# A nanobody interface on a YD repeat-containing protein

A tyrosine projects from a loop near the amino terminus of the target, a YD repeat-containing protein from Pseudomonadota, of which the sequence studied may be a single domain. This loop and several neighbouring strands formed the site for a nanobody of 117 residues. All structures and binding effects described here were computed, not measured, and may be mistaken.

Target sequence: MSPRFFLSYTGVRLPLQLVEELPEATLRNRNTWFRAEYDAQGALIRVEKIVYGEVEMTHRYTYDSELRLQEAIVTFADEEPQIMRFSEASA

Starting nanobody: QVQLQESGGGLVQAGGSLRLSCAASGSTSGINATGWYRQAPGKQRELVAVIILRETNYADSVKGRFTISRDNAKNTVYLQMDSLRPEDTAVYYCNARNLSRPDGEYWGQGTQVTVSS

In silico complex, binder last:
């Protein structure tokens, strides 16, 4: 699917809740934006934070067969990826 | 089991500054998101600033005036509030999360910030 672009995100949950969608043509007027990729079911699978043309941070999301978030891999530009696994229930 | 203790609230004139602190204790090793919320009388609690892993984000209403930071050695999160306005008057709450767990959210007791005109 074609990528979508956003000004920011809100809240403190993963996947990131992207807000204020931007037309691609307007990106050249900004120093910070988010690039989002979706799978065929419309689920968010990848987010890149772009700052001055460079990828500062990437999130990759994997979902289980019931479309619940199963794993997030977060990579900052010059660091090893950090992996978070999500649980369904607490004891 | 995480306990969060806010401090640094008080009365301040419009245009002034305050620095809030939130000290965390207990089983903090899984905490990967921390932030500040506020609630004014008669309003819903709203997010002010957050650190998710190393990424910071701010509410539009405070961007450029407030700065969130963290001192990992002290397990303490700060909110520096500059150019304060009467509409910043609220109880400010510290929040911490383990994003991987549904039951991994913790709150402080809140600290009052009052900005007089």
């Amino acid at each position: 699917m074609s990528p979508r672009f956003f000004l920011s995100y809100t809240g403190v949950r993963l996947p990131l809740q992207l807000v204020e969608e931007l037309p691609e043509a307007t990106l050249r007027n900004r120093n910070t934006w988010f690039r989002a990729e979706y799978d065929a079911q419309g689920a968010l699978i990848r987010v890149e934070k772009i700052v001055y043309g460079e990828v500062e941070m990437t999130h990759r999301y994997t979902y289980d067969s019931e479309l619940r978030l199963q794993e997030a891999i977060v990579t900052f530009a010059d660091e090893e990826p950090q992996i978070m696994r999500f649980s369904e229930a607490s004891a | 089991q995480v306990q969060l203790q806010e401090s640094g609230g008080g009365l301040v004139q419009a245009g002034g500054s305050l620095r809030l602190s939130c000290a965390a204790s207990g089983s903090t090793s899984g905490i990967n998101a921390t932030g500040w919320y506020r609630q004014a009388p008669g309003k819903q609690r709203e997010l002010v600033a957050v650190i998710i892993l190393r990424e910071t984000n701010y509410a539009d209403s405070v961007k450029g005036r407030f700065t969130i930071s963290r001192d990992n050695a002290k397990n303490t999160v700060y909110l520096q509030m500059d150019s304060l306005r009467p509409e910043d008057t609220a109880v400010y709450y510290c929040n911490a999360r383990n994003l991987s767990r549904p039951d991994g959210e913790y709150w402080g007791q809140g600290t009052q910030v009052t900005v007089s005109s």

Numbering is sequential along each chain, with no antibody scheme applied. Each candidate was made from the working design, the best obtained up to that point, and was compared with it.

## CDR2 and the surface around target Tyr9

The first candidate combined S29F and E55L. Binder Ser29, in CDR1, had no steady contact with the target. Glu55, in CDR2, hydrogen-bonded to the target's Tyr9, formed a salt bridge with Lys49, and lay against both of these as well as Met57 and Phe76. The variant was predicted to lose affinity and was set aside. Phe29 also stayed clear of the target, while Leu55 kept a backbone hydrogen bond to Tyr9 and reached the target's Leu16 and Phe34. The added hydrophobic contact probably did not repay the lost salt bridge, although S29F may have contributed.

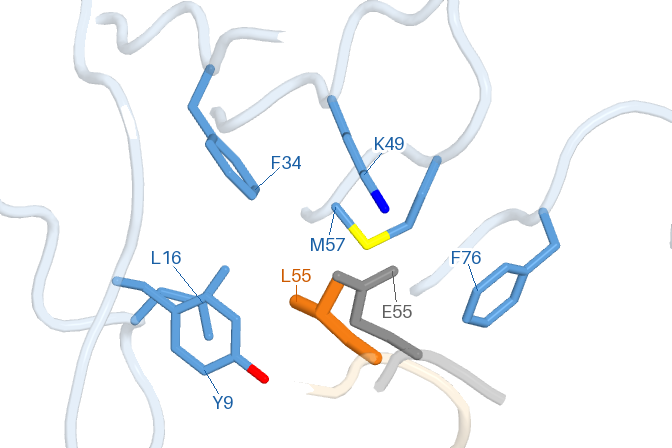
E55L among target Tyr9, Leu16, Phe34, Lys49, Met57 and Phe76, with the old side chain in gray, the new one in orange and the target's residues in blue. Dashes in these pictures mark polar contacts in a single prediction; the text follows the consensus of the predictions, so the two can differ.

E55R reversed the charge of the same glutamate and was paired with P102N, at a CDR3 proline that only grazed the target's Ser87. Following these changes, the target was expected to be bound far worse than by the working design. No reliable binding mode emerged. An arginine would bring positive charge to the target's Lys49, a plausible source of repulsion, but the loss of the proline's rigidity could also have mattered.

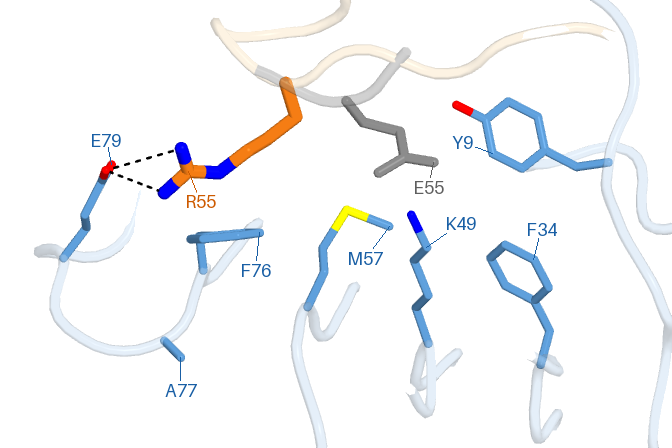
E55R near target Tyr9, Lys49, Met57 and Phe76.

R54A and N57L altered CDR2 on either side of Glu55. Binder Arg54 rested on the target's Phe76 and formed a salt bridge with Glu79, while Asn57 hydrogen-bonded to Ser8 and to the backbone of Tyr9, against which it also lay. This binder was a much weaker predicted hit and could not be placed with confidence. Neither new side chain can form salt bridges or hydrogen bonds, so either change may have removed a polar anchor.

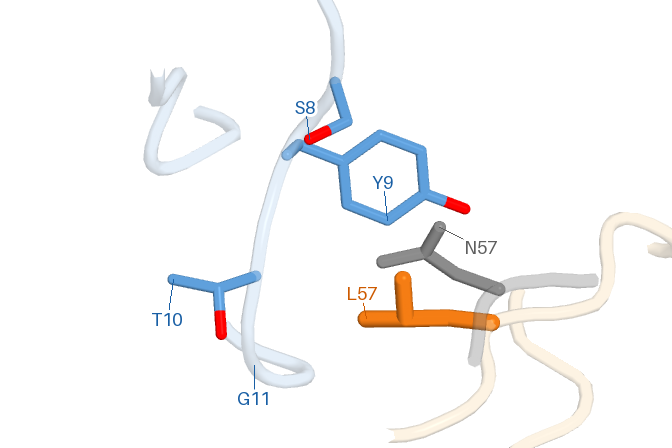
N57L beside target Ser8, Tyr9, Thr10 and Gly11.

## CDR3 and the target's Arg13 and Met84

R97L and R101S replaced two arginines of CDR3. Binder Arg97 lay against the target's Val12, close to the like charge of Arg13, and Arg101 just reached Ser87. With both changes, the modelled binder held the target more tightly, and it became the working design. Leu97 preserved the contact with Val12, Ser101 made no steady contact, and binder Ser100 lost its backbone hydrogen bonds to the target's Ser87. Relief of repulsion from Arg13 without loss of hydrophobic contact is a reasonable explanation, though the two changes were not tested separately.

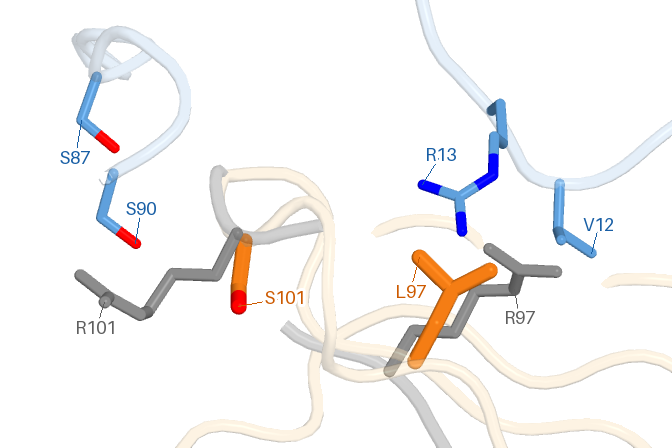
R97L and R101S with target Val12, Arg13 and Ser87.

E55L was then combined with E105D. Binder Glu55 retained its contacts around the target's Tyr9 and Lys49, with the like charge of target Glu56 nearby, and Glu105 of CDR3 formed a salt bridge with Arg13. The calculation suggested that this pair hurt binding severely, and it gave no dependable complex. Leucine cannot pair with Lys49, and the shorter aspartate may have fallen short of Arg13, so both salt bridges could have been compromised together.

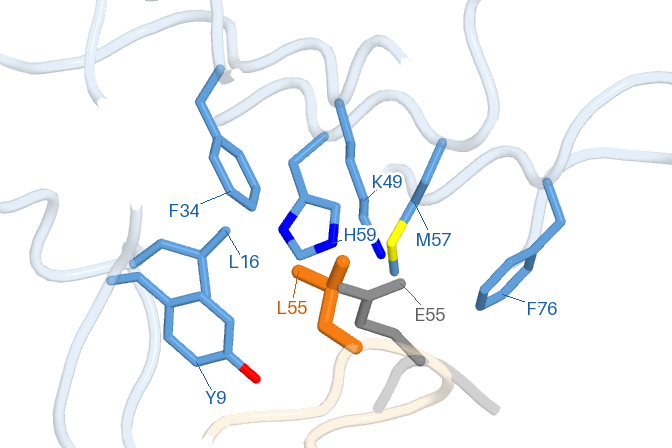
E55L surrounded by target Tyr9, Leu16, Lys49, Met57 and Phe76.

S100V was made alone, at a CDR3 serine that only brushed the target's Met84, Arg85, Phe86 and Ser87. The variant gained predicted affinity and was carried forward. Val100 settled against Met84, Arg85 and Phe86. Its branched, nonpolar side chain probably covered this partly hydrophobic strand better than a small hydroxyl-bearing one could.

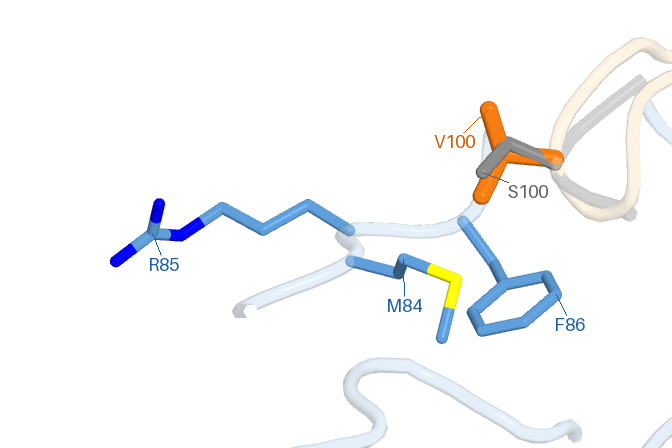
S100V against target Met84, Arg85 and Phe86.

The next candidate carried I52L and L99G. Binder Ile52, in CDR2, rested on the target's Val12, and Leu99, in CDR3, on Leu14 and Met84. Predicted binding was far poorer than that of the working design, with no trustworthy placement on the target. Glycine would remove the side chain spanning those two hydrophobic residues and make the loop more flexible. That seems the more disruptive change, but the altered branching at position 52 cannot be excluded.

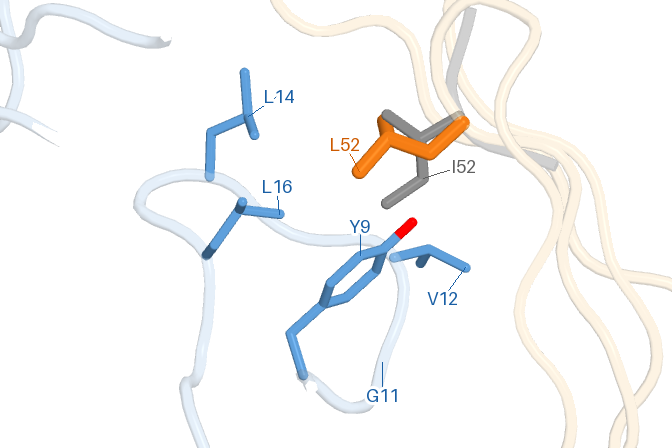
I52L near target Tyr9, Gly11, Val12 and Leu14.

## The rim along target Gly11 to Leu14

A33V and G104A each enlarged a small residue. Binder Ala33, in CDR1, made glancing contact with the target's Val12, as did Gly104, in CDR3, with Arg13. The resulting binder was a stronger predicted hit, and both changes entered the working design. Val33 still only grazed Val12, and Ala104 had no steady contact. Elsewhere, framework Leu47 moved from the target's Thr10 to Gly11 and Val12, binder Leu97 lost its contact with Val12, and binder Asp60 came near the like charge of target Glu20. These contacts do not clearly explain the gain, which may reflect better support of the binder's loops.

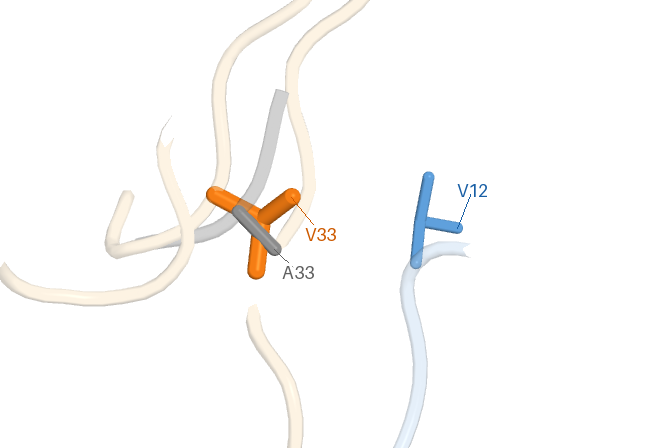
A33V next to target Val12.

L99W was tested with E105D. Binder Leu99 now lay against the target's Arg13, Leu14 and Met84, and Glu105 still paired with Arg13. With these changes the binder was expected to hold the target far more loosely, and its position could not be established. The indole may have been too bulky for a space that suited leucine, or the shortened acid may have weakened the salt bridge.

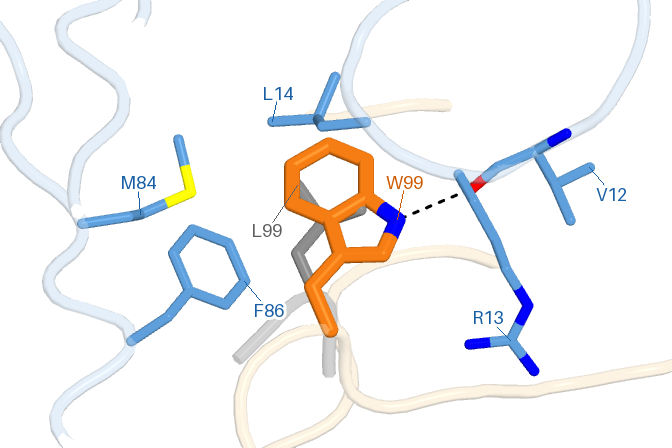
L99W among target Val12, Arg13, Leu14, Met84 and Phe86.

## The Lys49 patch and the adjoining loops

E55W, made alone, replaced the binder glutamate that engaged the target's Tyr9, Lys49, Met57 and Phe76. The prediction indicated severe harm to binding, and no credible complex formed. Here the loss could be assigned to position 55 itself. Despite the aromatic neighbours, the site appeared to favor a slender acid able to pair with Lys49 over a large neutral ring.

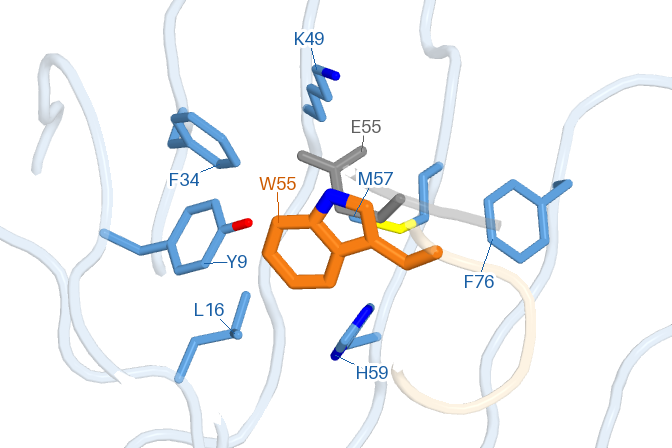
E55W with target Tyr9, Phe34, Lys49, Met57 and Phe76.

I52L and E55L together changed the binder isoleucine on the target's Val12 and the glutamate paired with Lys49. The variant lost affinity in the model and was not retained. Leu52 touched Val12 and Arg13, while Leu55 kept a backbone hydrogen bond to Tyr9 and reached Leu16, but had neither the salt bridge nor the contact with Phe76. Binder Leu53 moved from the target's Phe76 to Met84, and Leu47 and Arg54 no longer lay against Gly11 and Glu79, respectively. CDR2 seemed to have shifted, perhaps for want of its charged anchor.

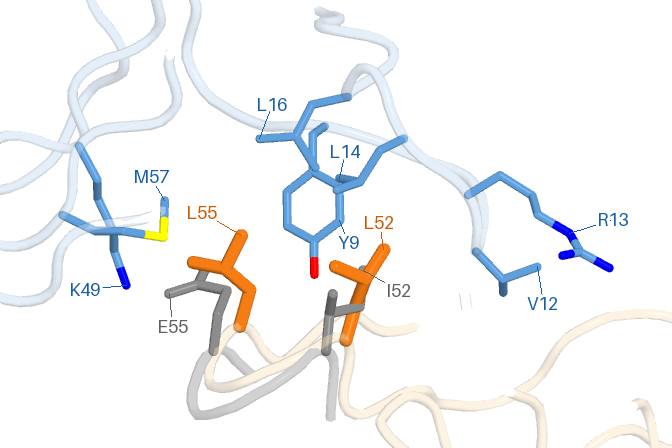
I52L and E55L with target Tyr9, Val12, Arg13, Leu16, Lys49 and Met57.

R54W and E105W put tryptophan at two charged positions. Binder Arg54 lay on the target's Phe76 and Glu79 and formed salt bridges with Asp78 and Glu79, while Glu105 paired with Arg13. The target was predicted to be bound much less well, and the arrangement of the complex was uncertain. Charge pairing would have been removed from both CDR2 and CDR3, a loss that aromatic surface apparently could not offset.

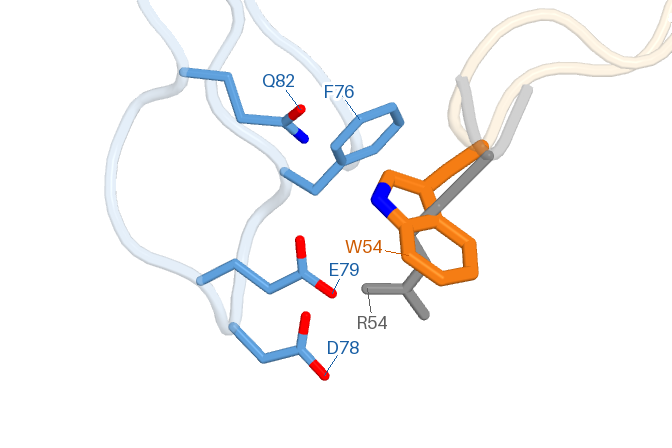
R54W, laid onto the earlier design's pose, near target Phe76, Asp78, Glu79 and Gln82.

L97S and L99E made two CDR3 leucines polar. Binder Leu97 rested on the target's Arg13, and Leu99 on Arg13, Leu14 and Met84. This was a far weaker hit by prediction, without a well-defined binding mode. Although a glutamate might in principle pair with Arg13, it would also place a charge against Leu14 and Met84, and serine would offer little nonpolar surface in compensation.

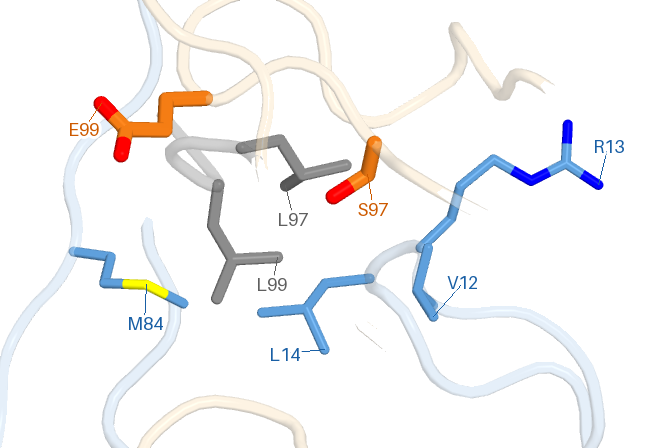
L97S and L99E beside target Val12, Arg13, Leu14 and Met84.

I52H and T56S both lay in CDR2, where Ile52 contacted the target's Val12 and Thr56 only skimmed Tyr9. Once they were introduced, computed binding was much looser and no orientation was convincing. A polar imidazole is probably a poor partner for valine, although the threonine's methyl group might also have helped to shape the loop.

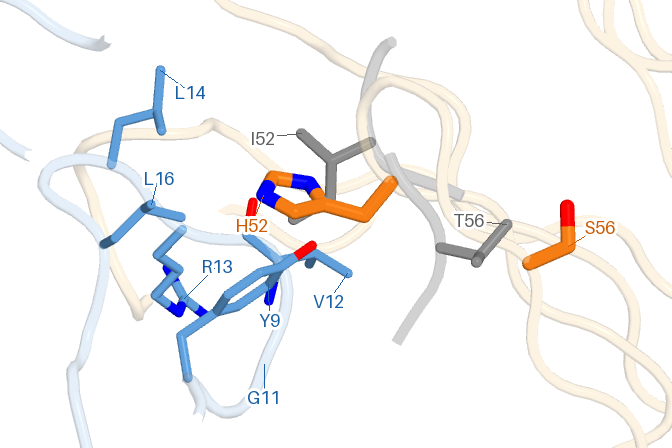
I52H and T56S near target Tyr9, Gly11, Val12 and Leu14.

## The strands from target Val74 to Phe86 and their neighbours

L53D was combined with V100T. Binder Leu53 covered the target's Val74 and Phe76, and Val100 lay along Met84, Arg85 and Phe86. The pair appeared highly damaging to predicted binding and yielded no reliable structure of the complex. Aspartate would bring a charge onto a hydrophobic patch near the target's acidic Asp78 and Glu79. Threonine preserves the shape of valine but restores a hydroxyl, so both changes probably worked against nonpolar contacts.

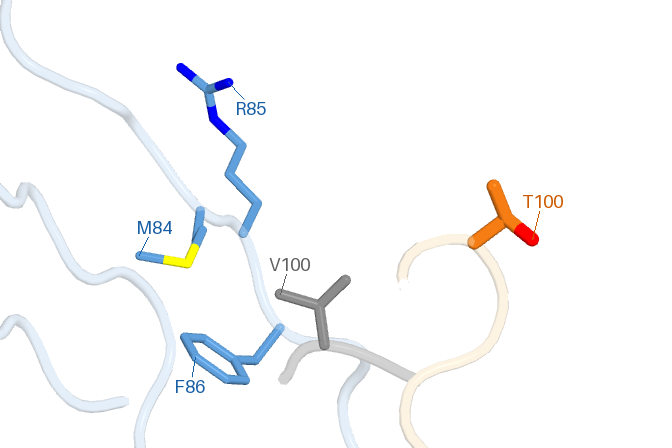
V100T, laid onto the earlier design's pose, against target Met84, Arg85 and Phe86.

L99N alone changed the binder leucine that touched the target's Arg13, Leu14 and Met84. The variant was computed to lose affinity and was discarded. Asn99 contacted Met84 and Phe86 but no longer Arg13 or Leu14. Binder Ile52 lost the target's Val12, Val100 lost Met84 and Arg54 ceased to lie against Glu79, while Val33 gained Val12 and Leu53 gained Gln82 and Met84. An amide of similar size thus seemed unable to replace leucine as a hydrophobic link between the target's loop and strand.

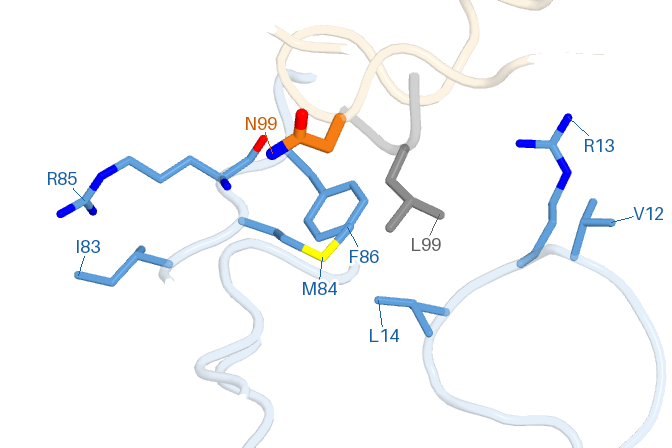
L99N among target Arg13, Leu14, Met84 and Phe86.

E55L was next paired with V100P, changing the binder's partner for target Lys49 and its valine on Met84, Arg85 and Phe86. Following these changes, the target was expected to be bound far worse. Leu55 touched Tyr9, Leu16, Lys49 and Met57 with neither hydrogen bond nor salt bridge, and Pro100 retained only Phe86. Among other shifts, binder Leu99 lost the target's Met84, and Leu53 moved to it from Phe76. Proline may have distorted CDR3 while CDR2 was already deprived of its polar contacts.

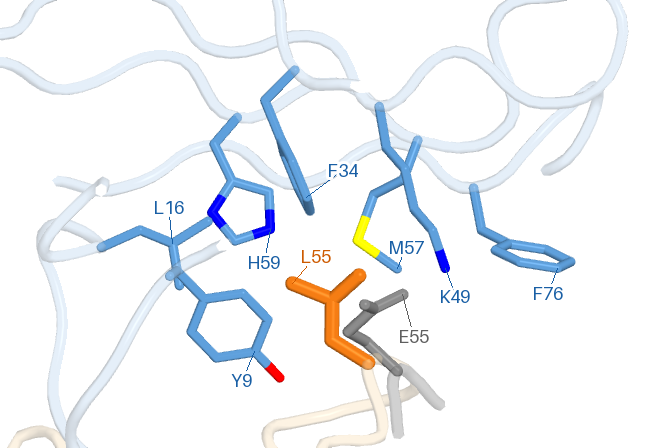
E55L near target Tyr9, Leu16, Lys49 and Met57.

N57D and L99I were chemically conservative changes. Binder Asn57 lay against the target's Tyr9 and hydrogen-bonded to its backbone, and Leu99 touched Arg13, Leu14 and Met84. The binder was a much weaker predicted hit and could not be positioned reliably. Aspartate lacks the amide's hydrogen-bond donor, and isoleucine branches closer to the backbone than leucine, so either might have upset a close fit.

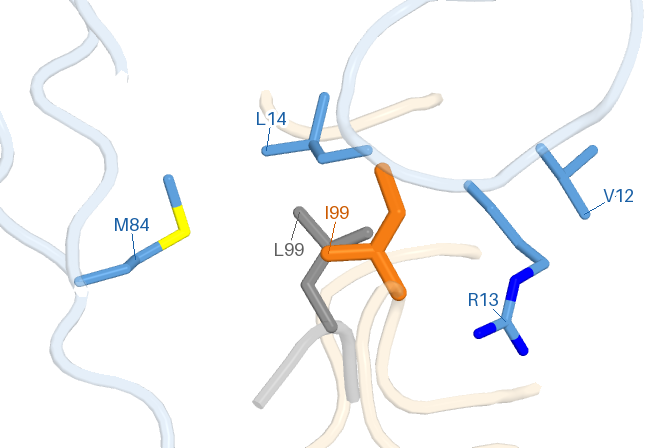
L99I with target Val12, Arg13, Leu14 and Met84.

R54Y and L97D replaced the binder arginine that lay on target Phe76 and paired with Asp78 and Glu79, together with the leucine on Arg13. The modelled binder held the target far more loosely, again without a dependable complex. Tyrosine could not reproduce the salt bridges, and any attraction between Asp97 and Arg13 was apparently insufficient. The share of each change remained unresolved.

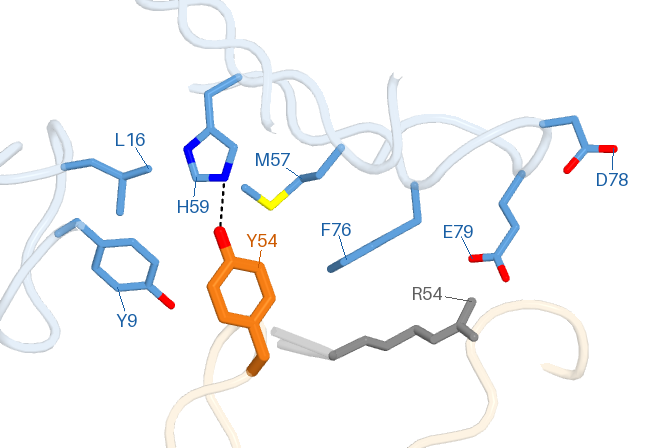
R54Y near target Tyr9, Met57, Phe76, Asp78 and Glu79.

## What the target favors

The best design carried A33V, R97L, S100V, R101S and G104A. It was predicted to bind far better than the starting nanobody, and its interface was modelled with confidence.

Final nanobody: QVQLQESGGGLVQAGGSLRLSCAASGSTSGINVTGWYRQAPGKQRELVAVIILRETNYADSVKGRFTISRDNAKNTVYLQMDSLRPEDTAVYYCNALNLVSPDAEYWGQGTQVTVSS

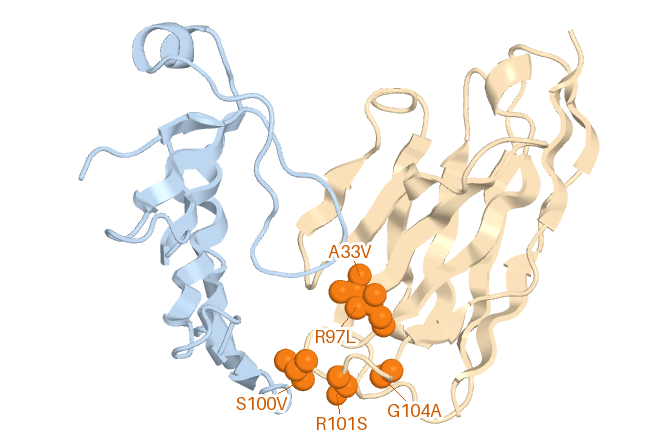
The whole final complex, with the target in pale blue, the binder in pale orange and the side chains that differ from the start as orange spheres.

The predictions favored a hydrophobic contact surface held in place by complementary charges. In CDR2, they favored glutamate at position 55 for the target's Lys49 and Tyr9, arginine at 54 for Asp78 and Glu79, and asparagine at 57 for the Tyr9 backbone. Binder Leu47, Val50 and Ile52 covered the target's Val12, and Leu53 covered Val74 and Phe76. In CDR3, the preferred residues were leucine at 97 and glutamate at 105 beside the target's Arg13, leucine at 99 across Leu14 and Met84, and valine at 100 along Met84 to Phe86. Single changes supported the preferences at positions 55, 99 and 100, whereas the others rested on paired changes or on contacts alone.

The predictions argued against trading salt bridges for hydrophobic bulk, placing positive charge near the target's Lys49 or Arg13, and putting polar groups on its nonpolar patches. Position 99 appeared sensitive to shape as well as polarity, since no candidate that replaced its leucine matched the working design in computed binding.